# An antibody Fv against a DUF3717 domain-containing protein

The target was a DUF3717 domain-containing protein: MNQPDSSAPVPPDAVSIAEIEAAINVWRNRSPAPTGPDELLVLCAEARVLADVYGVMIVSCSTSVPRSSLTATQAAALLGART

The starting Fv, with heavy (H:) and light (L:) chains each numbered sequentially, was: VH: QVQLQESGPGLVKPSQTLSLTCSFSGFSLSTTDMGVGWIRQPSGKGLEWLAHILWDDDKSYNPSLKSRLTISKDTSKNQVSLKITSVTAADTAVYFCAHLNEDIMAFDYWGQGTLVTVSS VL: DIQMTQSTSSLSASVGDRVTITCRASQSILFFLNWYQQKPGKAVKLLIYYTDTSFSGVPSRFSGSGSGTDYTLTISSLQQEDFATYFCQQTLTSALTFGQGTKLEIK

This is the structural model for those sequences.
């Protein structure tokens, strides 16, 4: 059961900037630490696709986006962060 | 090993077009998630990103300079070019090209830079 | 656009010192922050990407940290070869921006 976040005054069909930020933090925290000095860690794909949403929101000064505006990959990344 | 080398005219007169070429080895722009960017540095000042171009020909430009910039690539020659129109003394700088690694969202390898002076 | 501010333009320290260089973003950049080293006469080097991940071949004395708008690069025991200018860079938005740089001088 996901813990609902009711701190954002956002319609049920929209995703708040706070929800996107929280999801990015979840994916970052799931990423393994480097295991050696020569290991190049690729950034988590889920964090990268959600960063695209967040970056556009910052530039446009938007506090939410419609859930329908997310790509399938972005929507899956957001859902996966809640599990 | 990834290597990049800038070439440019050295000296350009005001109002002319500055043309720069980045020649590189150790990677190809046929490889997914790879790109090349241009960054400049006026003497004694900070770094300013100008533009970058990706393997799929997606292009991004510094918004404050966008009307004057054109970036292009020639994948078969392992070259990326940048043109800056209508140059002024403010365009005097060292110009770097750098490999953009989208997997880590960073410029991981840089050329040594080439000085371009805009002077009458 | 997101402005990146390095409040200290020049910093002096001795070999063996612990040095911290700070970088502040005008808005949250959610760990999408890199650190670069520039030495006179040499190519710019990537040190740290994604706030705290060391690039290949970077000495372990270099570490990054931060969150939100506030980020730091730490050199745990300063060496003679660490004389350089250090730049932060945000990579969250398409209009990439660098801090103005912090020049580290060795006493």

Every verdict on binding here was computed from a predicted structure, so neither structures nor outcomes were measured.

## The light-chain loops and CDR-H3

Step 1 made the mutation L:L92→Y in CDR-L3, and the variant was predicted to bind more weakly. The leucine had rested against A51, Y54 and G55 on a target helix, whereas the tyrosine variant could not be placed reliably. Alanine and glycine let a partner come close to a helix backbone, and a rigid ring may have fitted there less well.

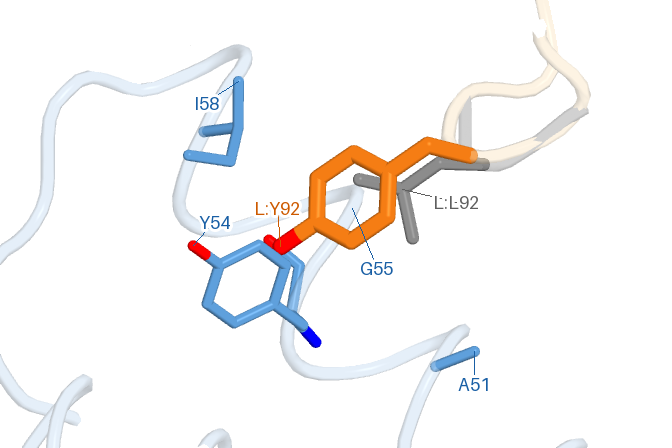
L:L92→Y is overlaid on the parent's pose beside target A51, Y54, G55 and I58, with the old side chain gray, the new one orange and the target blue. The close-ups each come from a single predicted structure, whose polar contacts are dashed; the text follows the consensus of the predictions, so the two can differ.

Step 2 combined H:D103→L with L:F32→V and gave a poorer predicted binder. In CDR-H3, the aspartate had formed a salt bridge with target R48, touched V42 and shared a backbone hydrogen bond with L43. In CDR-L1, the phenylalanine had covered target I24 and A51. No dependable binding geometry emerged, and either the lost charge or the lost ring could have been responsible.

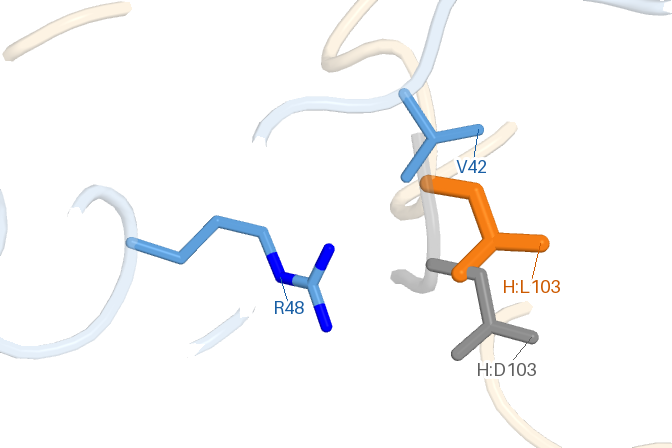
H:D103→L is shown with target V42 and R48.

Step 3 paired L:F31→W with L:Y50→M, and this design was predicted to bind far more tightly. Where the phenylalanine had met only target R28, the tryptophan also reached I24 and L43 and hydrogen-bonded to N25. In CDR-L2, the methionine kept the backbone hydrogen bond to target R28 and the contact with L43, but leaned on L41 instead of R28. Elsewhere, H:D33 gained a salt bridge to target R48 and L:L30 reached I24, while L:Y49 left L43 and L:L92 left A51.

The light chain seemed to have settled differently onto the target's hydrophobic residues, although this step alone could credit neither mutation. Both entered the parent sequence, the best design so far and the basis for the next step.

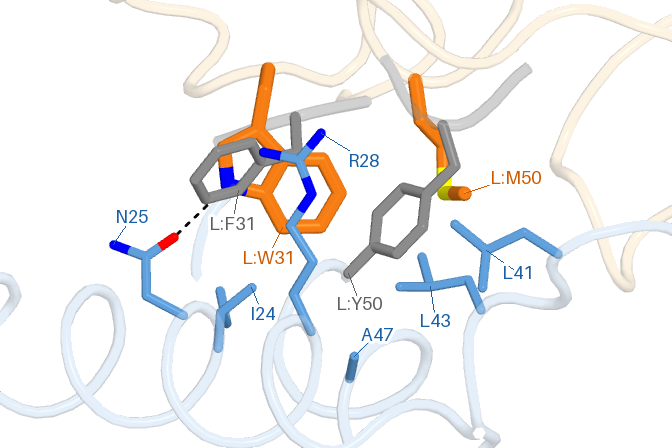
L:F31→W and L:Y50→M appear among target I24, N25, R28, L41 and L43.

Step 4, L:S28→V, made a much poorer predicted binder and was discarded. The serine had only grazed target Y54 and I58, and the variant had no trustworthy pose. Such faint contacts did not explain the loss, though a β-branched residue might have disturbed the shape of CDR-L1.

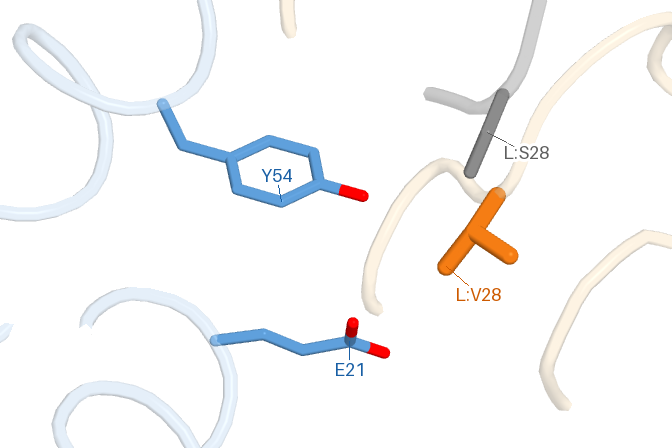
L:S28→V is shown near target E21 and Y54.

## CDR-L1 and the neighbourhood of target R48

With H:E102→R in step 5, the Fv was predicted to bind more tightly, and it became the parent sequence. The glutamate had made a backbone hydrogen bond to target R48, whereas the arginine placed its own positive charge near that residue. Like charges ordinarily repel, so the contacts did not account for the gain. Arginines can stack their flat guanidinium groups, but that remained a conjecture here.

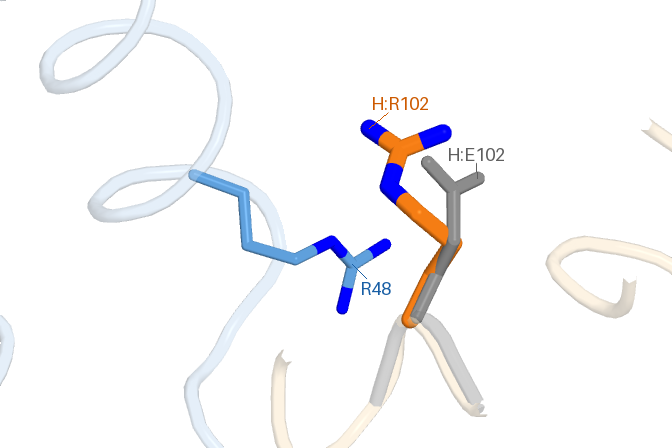
H:E102→R is shown beside target R48.

Step 6 restored the original residue through L:W31→F and produced a better predicted binder, which was carried forward. Phenylalanine gave up the hydrogen bond to target N25 but kept the contacts with I24, R28 and L43. The smaller ring apparently sufficed to cover this patch, which suggested that the gain in step 3 had come from L:M50.

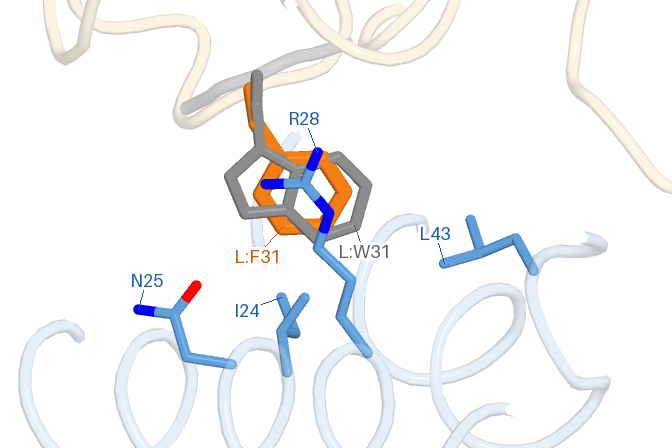
L:W31→F appears with target I24, N25, R28 and L43.

Step 7, L:Q27→N, left predicted binding essentially unchanged. The shorter amide still lay against target I58 and also met M1, while L:S28 gained a backbone hydrogen bond to target Q3. Chain ends are often mobile, so these contacts with the target's N-terminus may have been worth little. The parent sequence kept its glutamine.

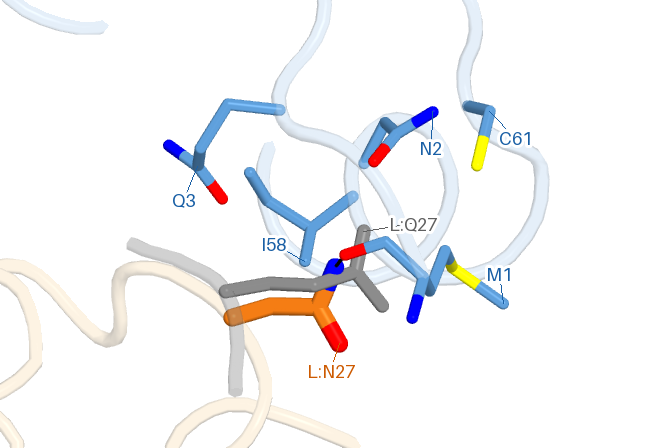
L:Q27→N is shown with target M1, N2, Q3, I58 and C61.

In step 8, H:R102→K gave a variant predicted to bind much more weakly. Arginine had sat close to target R48, and lysine made only glancing contact with it. Since both are cations, positive charge alone was unlikely to be the arginine's advantage. The size of the loss went unexplained, and H:R102 stayed.

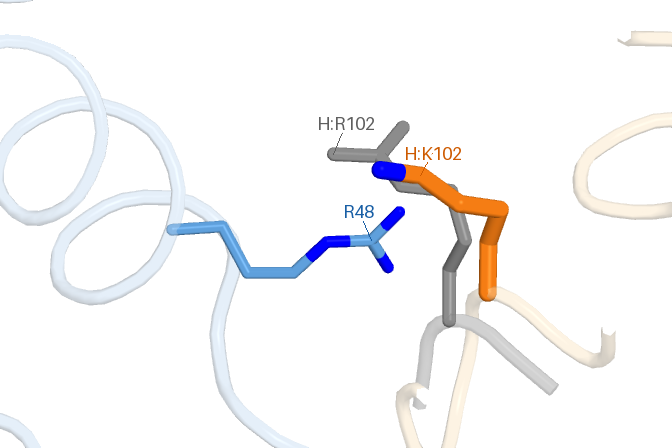
H:R102→K is drawn next to target R48.

Step 9 introduced L:L30→P and L:F31→M together, yielding a far poorer predicted binder. The leucine had lain against target E21 and I24, and the phenylalanine against I24, R28 and L43. The variant's placement was uncertain. Proline may have constrained the loop backbone, or methionine may have been a poor substitute for a flat ring. Neither mutation was kept.

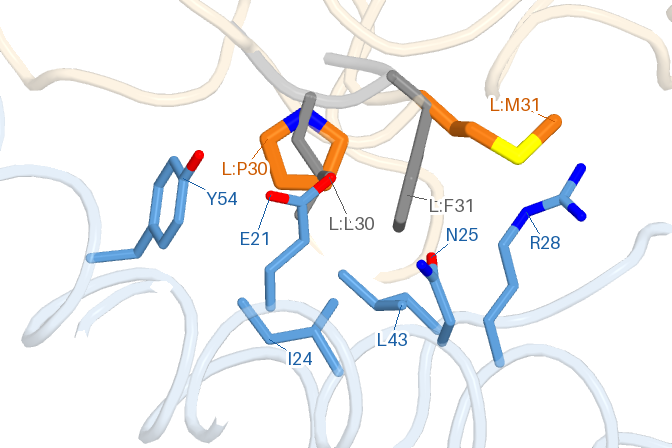
L:L30→P and L:F31→M appear among target E21, I24, R28, L43 and Y54.

After H:R102→D in step 10, the design was predicted to bind more weakly. An acid might have been expected to pair with target R48, but the short aspartate hardly reached it, and a new contact between H:I104 and target V42 did not compensate. Arginine remained, having outperformed glutamate, lysine and aspartate in a pattern that simple charge matching could not explain.

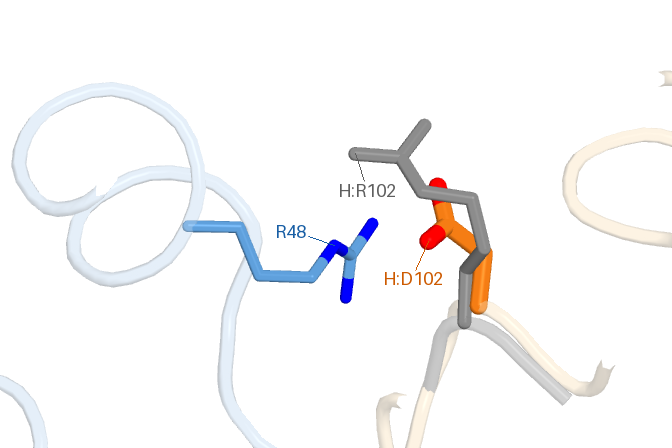
H:R102→D is shown with target R48.

## The light-chain face, from target Y54 to the L40–L43 loop

Step 11, L:L92→T, gave a poorer predicted binder. Leucine had pressed against target Y54 and G55, whereas threonine merely brushed those residues, A51 and I58. The shorter, more polar side chain probably left the helix surface underfilled. Contacts appeared elsewhere, from H:I104, H:M105 and L:L30 to target V42, L43 and Y54 respectively, but they did not offset the loss.

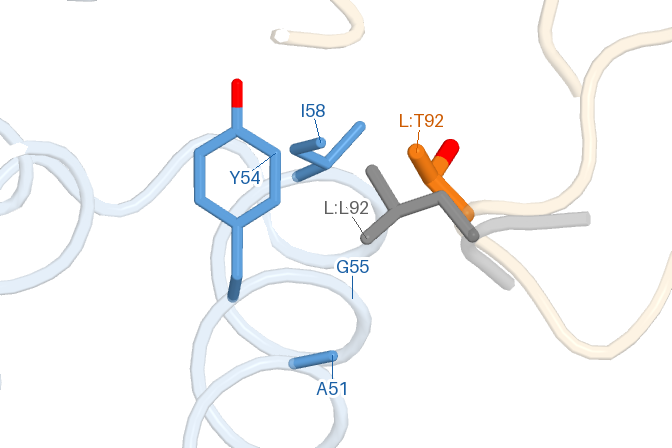
L:L92→T is drawn against target A51, Y54, G55 and I58.

Step 12 made the reversion L:M50→Y, and the Fv was predicted to bind far more weakly. Tyrosine preserved the backbone hydrogen bond to target R28 and the contact with L43, and it leaned on R28 again. However, L:F31 lost its hold on target I24 and L43, and new contacts from H:R102, H:M105 and L:L30 did not rescue the design.

This step isolated the value of the methionine, which was retained. Its flexible chain probably left room for L:F31 to reach the hydrophobic patch, so part of its benefit may have come through a neighbour.

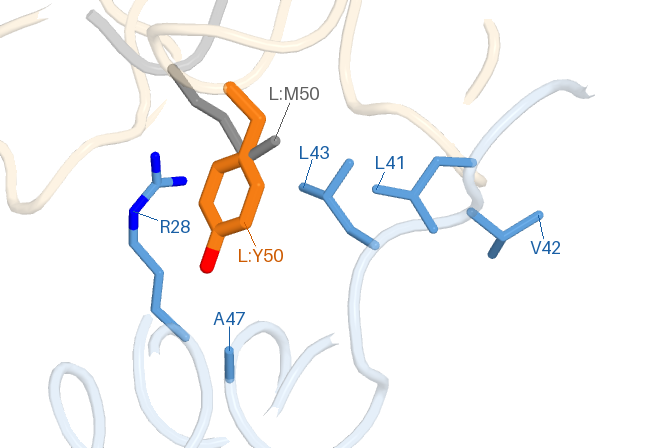
L:M50→Y appears with target R28, L41, V42, L43 and A47.

Step 13 joined the framework mutation L:Y49→W to L:T53→S, and the result was a much poorer predicted binder. Both original residues had touched target L41, and the tyrosine had also hydrogen-bonded to its backbone. Tryptophan met L41 and V42 without that bond, while serine made no lasting contact. In addition, H:I104 and L:F55 lost target L40, and L:F31 lost L43. The pair seemed to loosen the fit along the whole loop and was dropped.

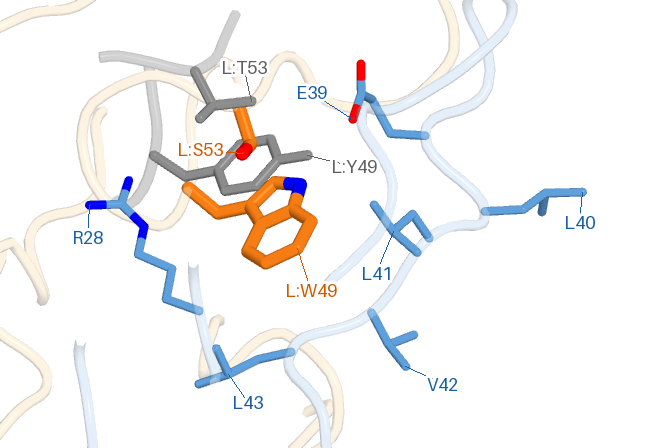
L:Y49→W and L:T53→S are shown with target R28 and the stretch from E39 to L43.

The step 14 variant, carrying L:F31→E and L:F32→R, was predicted to bind much more weakly. Between them, the two rings had covered target I24, R28, L43 and A51, and no reliable pose was found without them. Glutamate could in principle have paired with R28, but burying two charges on a mostly nonpolar patch was probably too costly. Both phenylalanines stayed.

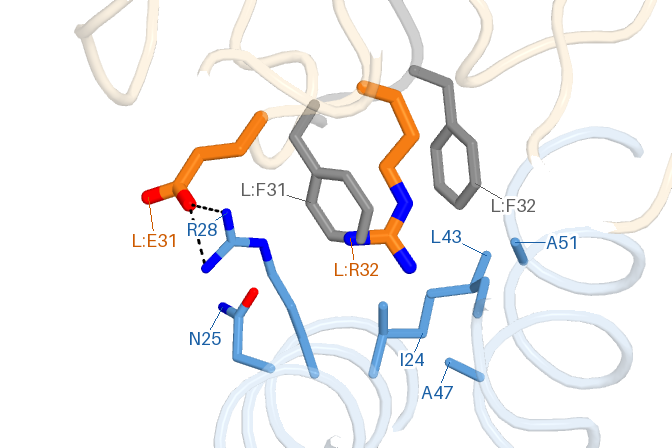
L:F31→E and L:F32→R appear among target I24, R28, L43, A47 and A51.

A far poorer predicted binder came from L:D52→W in step 15. The aspartate had formed a salt bridge with target R28, and tryptophan simply lay against that arginine. The backbone hydrogen bond from L:M50 to R28 also disappeared, although L:L30 gained target Y54. Aromatic packing apparently could not replace these polar interactions, so the aspartate was kept.

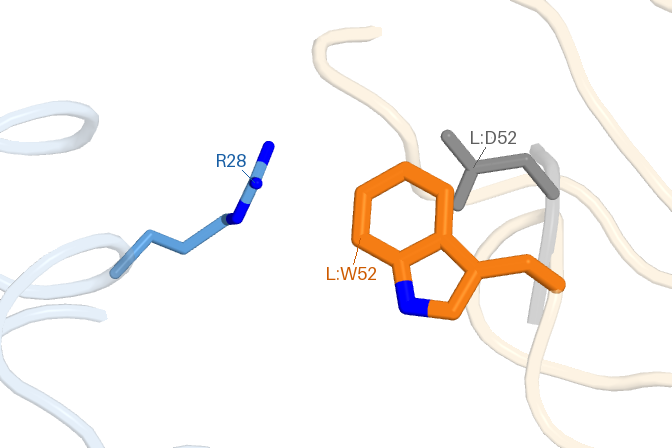
L:D52→W is shown beside target R28.

Step 16 combined L:F31→Q with L:F55→W, and the design was predicted to bind far more weakly. In the parent sequence, L:F31 had covered target I24, R28 and L43, while L:F55 had touched L40. The variant could not be positioned with confidence. A polar amide on the hydrophobic patch and extra bulk beside L40 were both plausible causes, and neither mutation went forward.

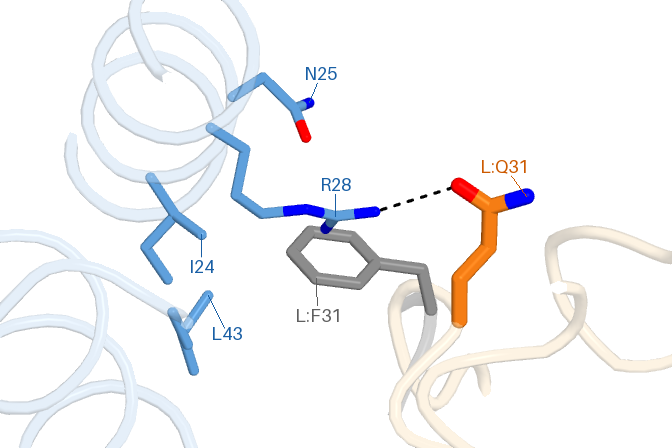
L:F31→Q is drawn with target I24, N25, R28 and L43.

## CDR-L3 and the helix around target G55

Step 17, L:L92→K, produced a much poorer predicted binder. The leucine's seat on target Y54 and G55 gave way to an uncertain pose, perhaps because this surface offered no partner for a buried charge. Taken with the tyrosine and threonine variants, the result suggested a preference for a medium-sized nonpolar side chain.

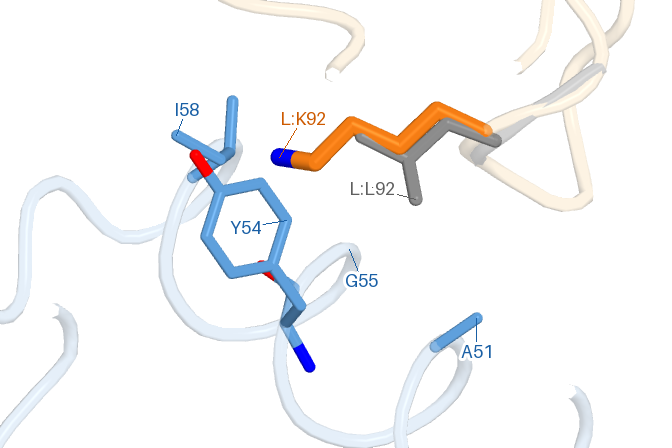
L:L92→K is overlaid on the parent's pose beside target A51, Y54, G55 and I58.

With L:T93→N in step 18, the Fv was predicted to bind more weakly. Threonine had rested on target G55 and V59, whereas asparagine only skimmed V59, which L:I2 now contacted. The threonine's methyl group probably suited this nonpolar spot better than an amide, and the parent sequence stood.

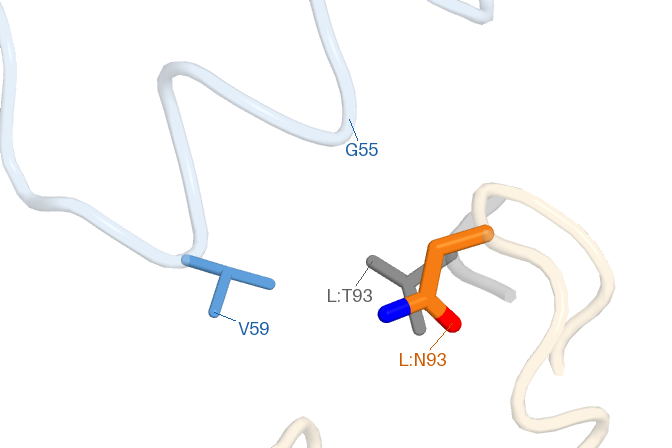
L:T93→N is shown with target G55 and V59.

## The interface as a whole

The best design was the one reached in step 6: VH: QVQLQESGPGLVKPSQTLSLTCSFSGFSLSTTDMGVGWIRQPSGKGLEWLAHILWDDDKSYNPSLKSRLTISKDTSKNQVSLKITSVTAADTAVYFCAHLNRDIMAFDYWGQGTLVTVSS VL: DIQMTQSTSSLSASVGDRVTITCRASQSILFFLNWYQQKPGKAVKLLIYMTDTSFSGVPSRFSGSGSGTDYTLTISSLQQEDFATYFCQQTLTSALTFGQGTKLEIK

It differed from the start only by L:Y50→M and H:E102→R, since L:F31 had been restored. It was predicted to bind far more tightly than the starting Fv, and its interface was modelled with confidence.

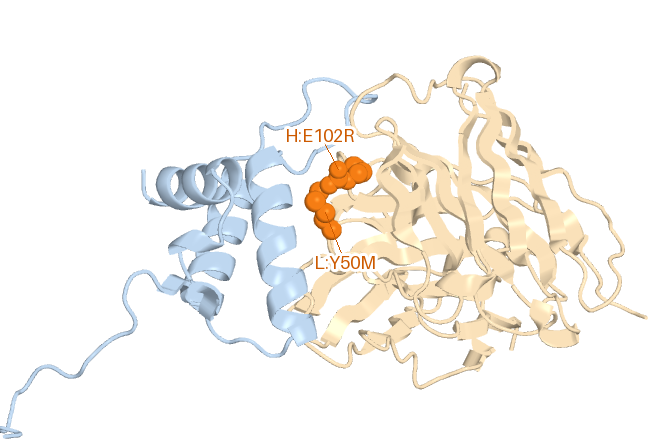
The final complex is shown with the target pale blue, the binder pale orange and the side chains of L:Y50→M and H:E102→R as orange spheres.

The predictions favored well-fitted nonpolar side chains over the target's hydrophobic patches. Across target I24, L43 and A51, these were the rings of L:F31 and L:F32, supported by L:L30 and the flexible L:M50. Along target Y54, G55 and V59, they favored the aliphatic L:L92 and the small, branched L:T93. Target L40 and L41 were held by H:I104, L:F55, L:T53 and the hydrogen-bonding L:Y49, although none of these was tested alone.

Around the target's arginines, the favored design had acidic partners, with L:D52 facing R28 and both H:D33 and H:D103 facing R48. H:R102 was the exception, preferred to both acids and to lysine for reasons the contacts did not reveal.

The predictions argued against charged or more polar replacements on the hydrophobic patches, against bulky rings in place of L:M50, L:D52 or L:L92, and against valine in place of L:S28. Added contacts alone were a poor guide, and the better predicted binders were those that kept the packing around target I24 and L43 together with the polar bonds to R28.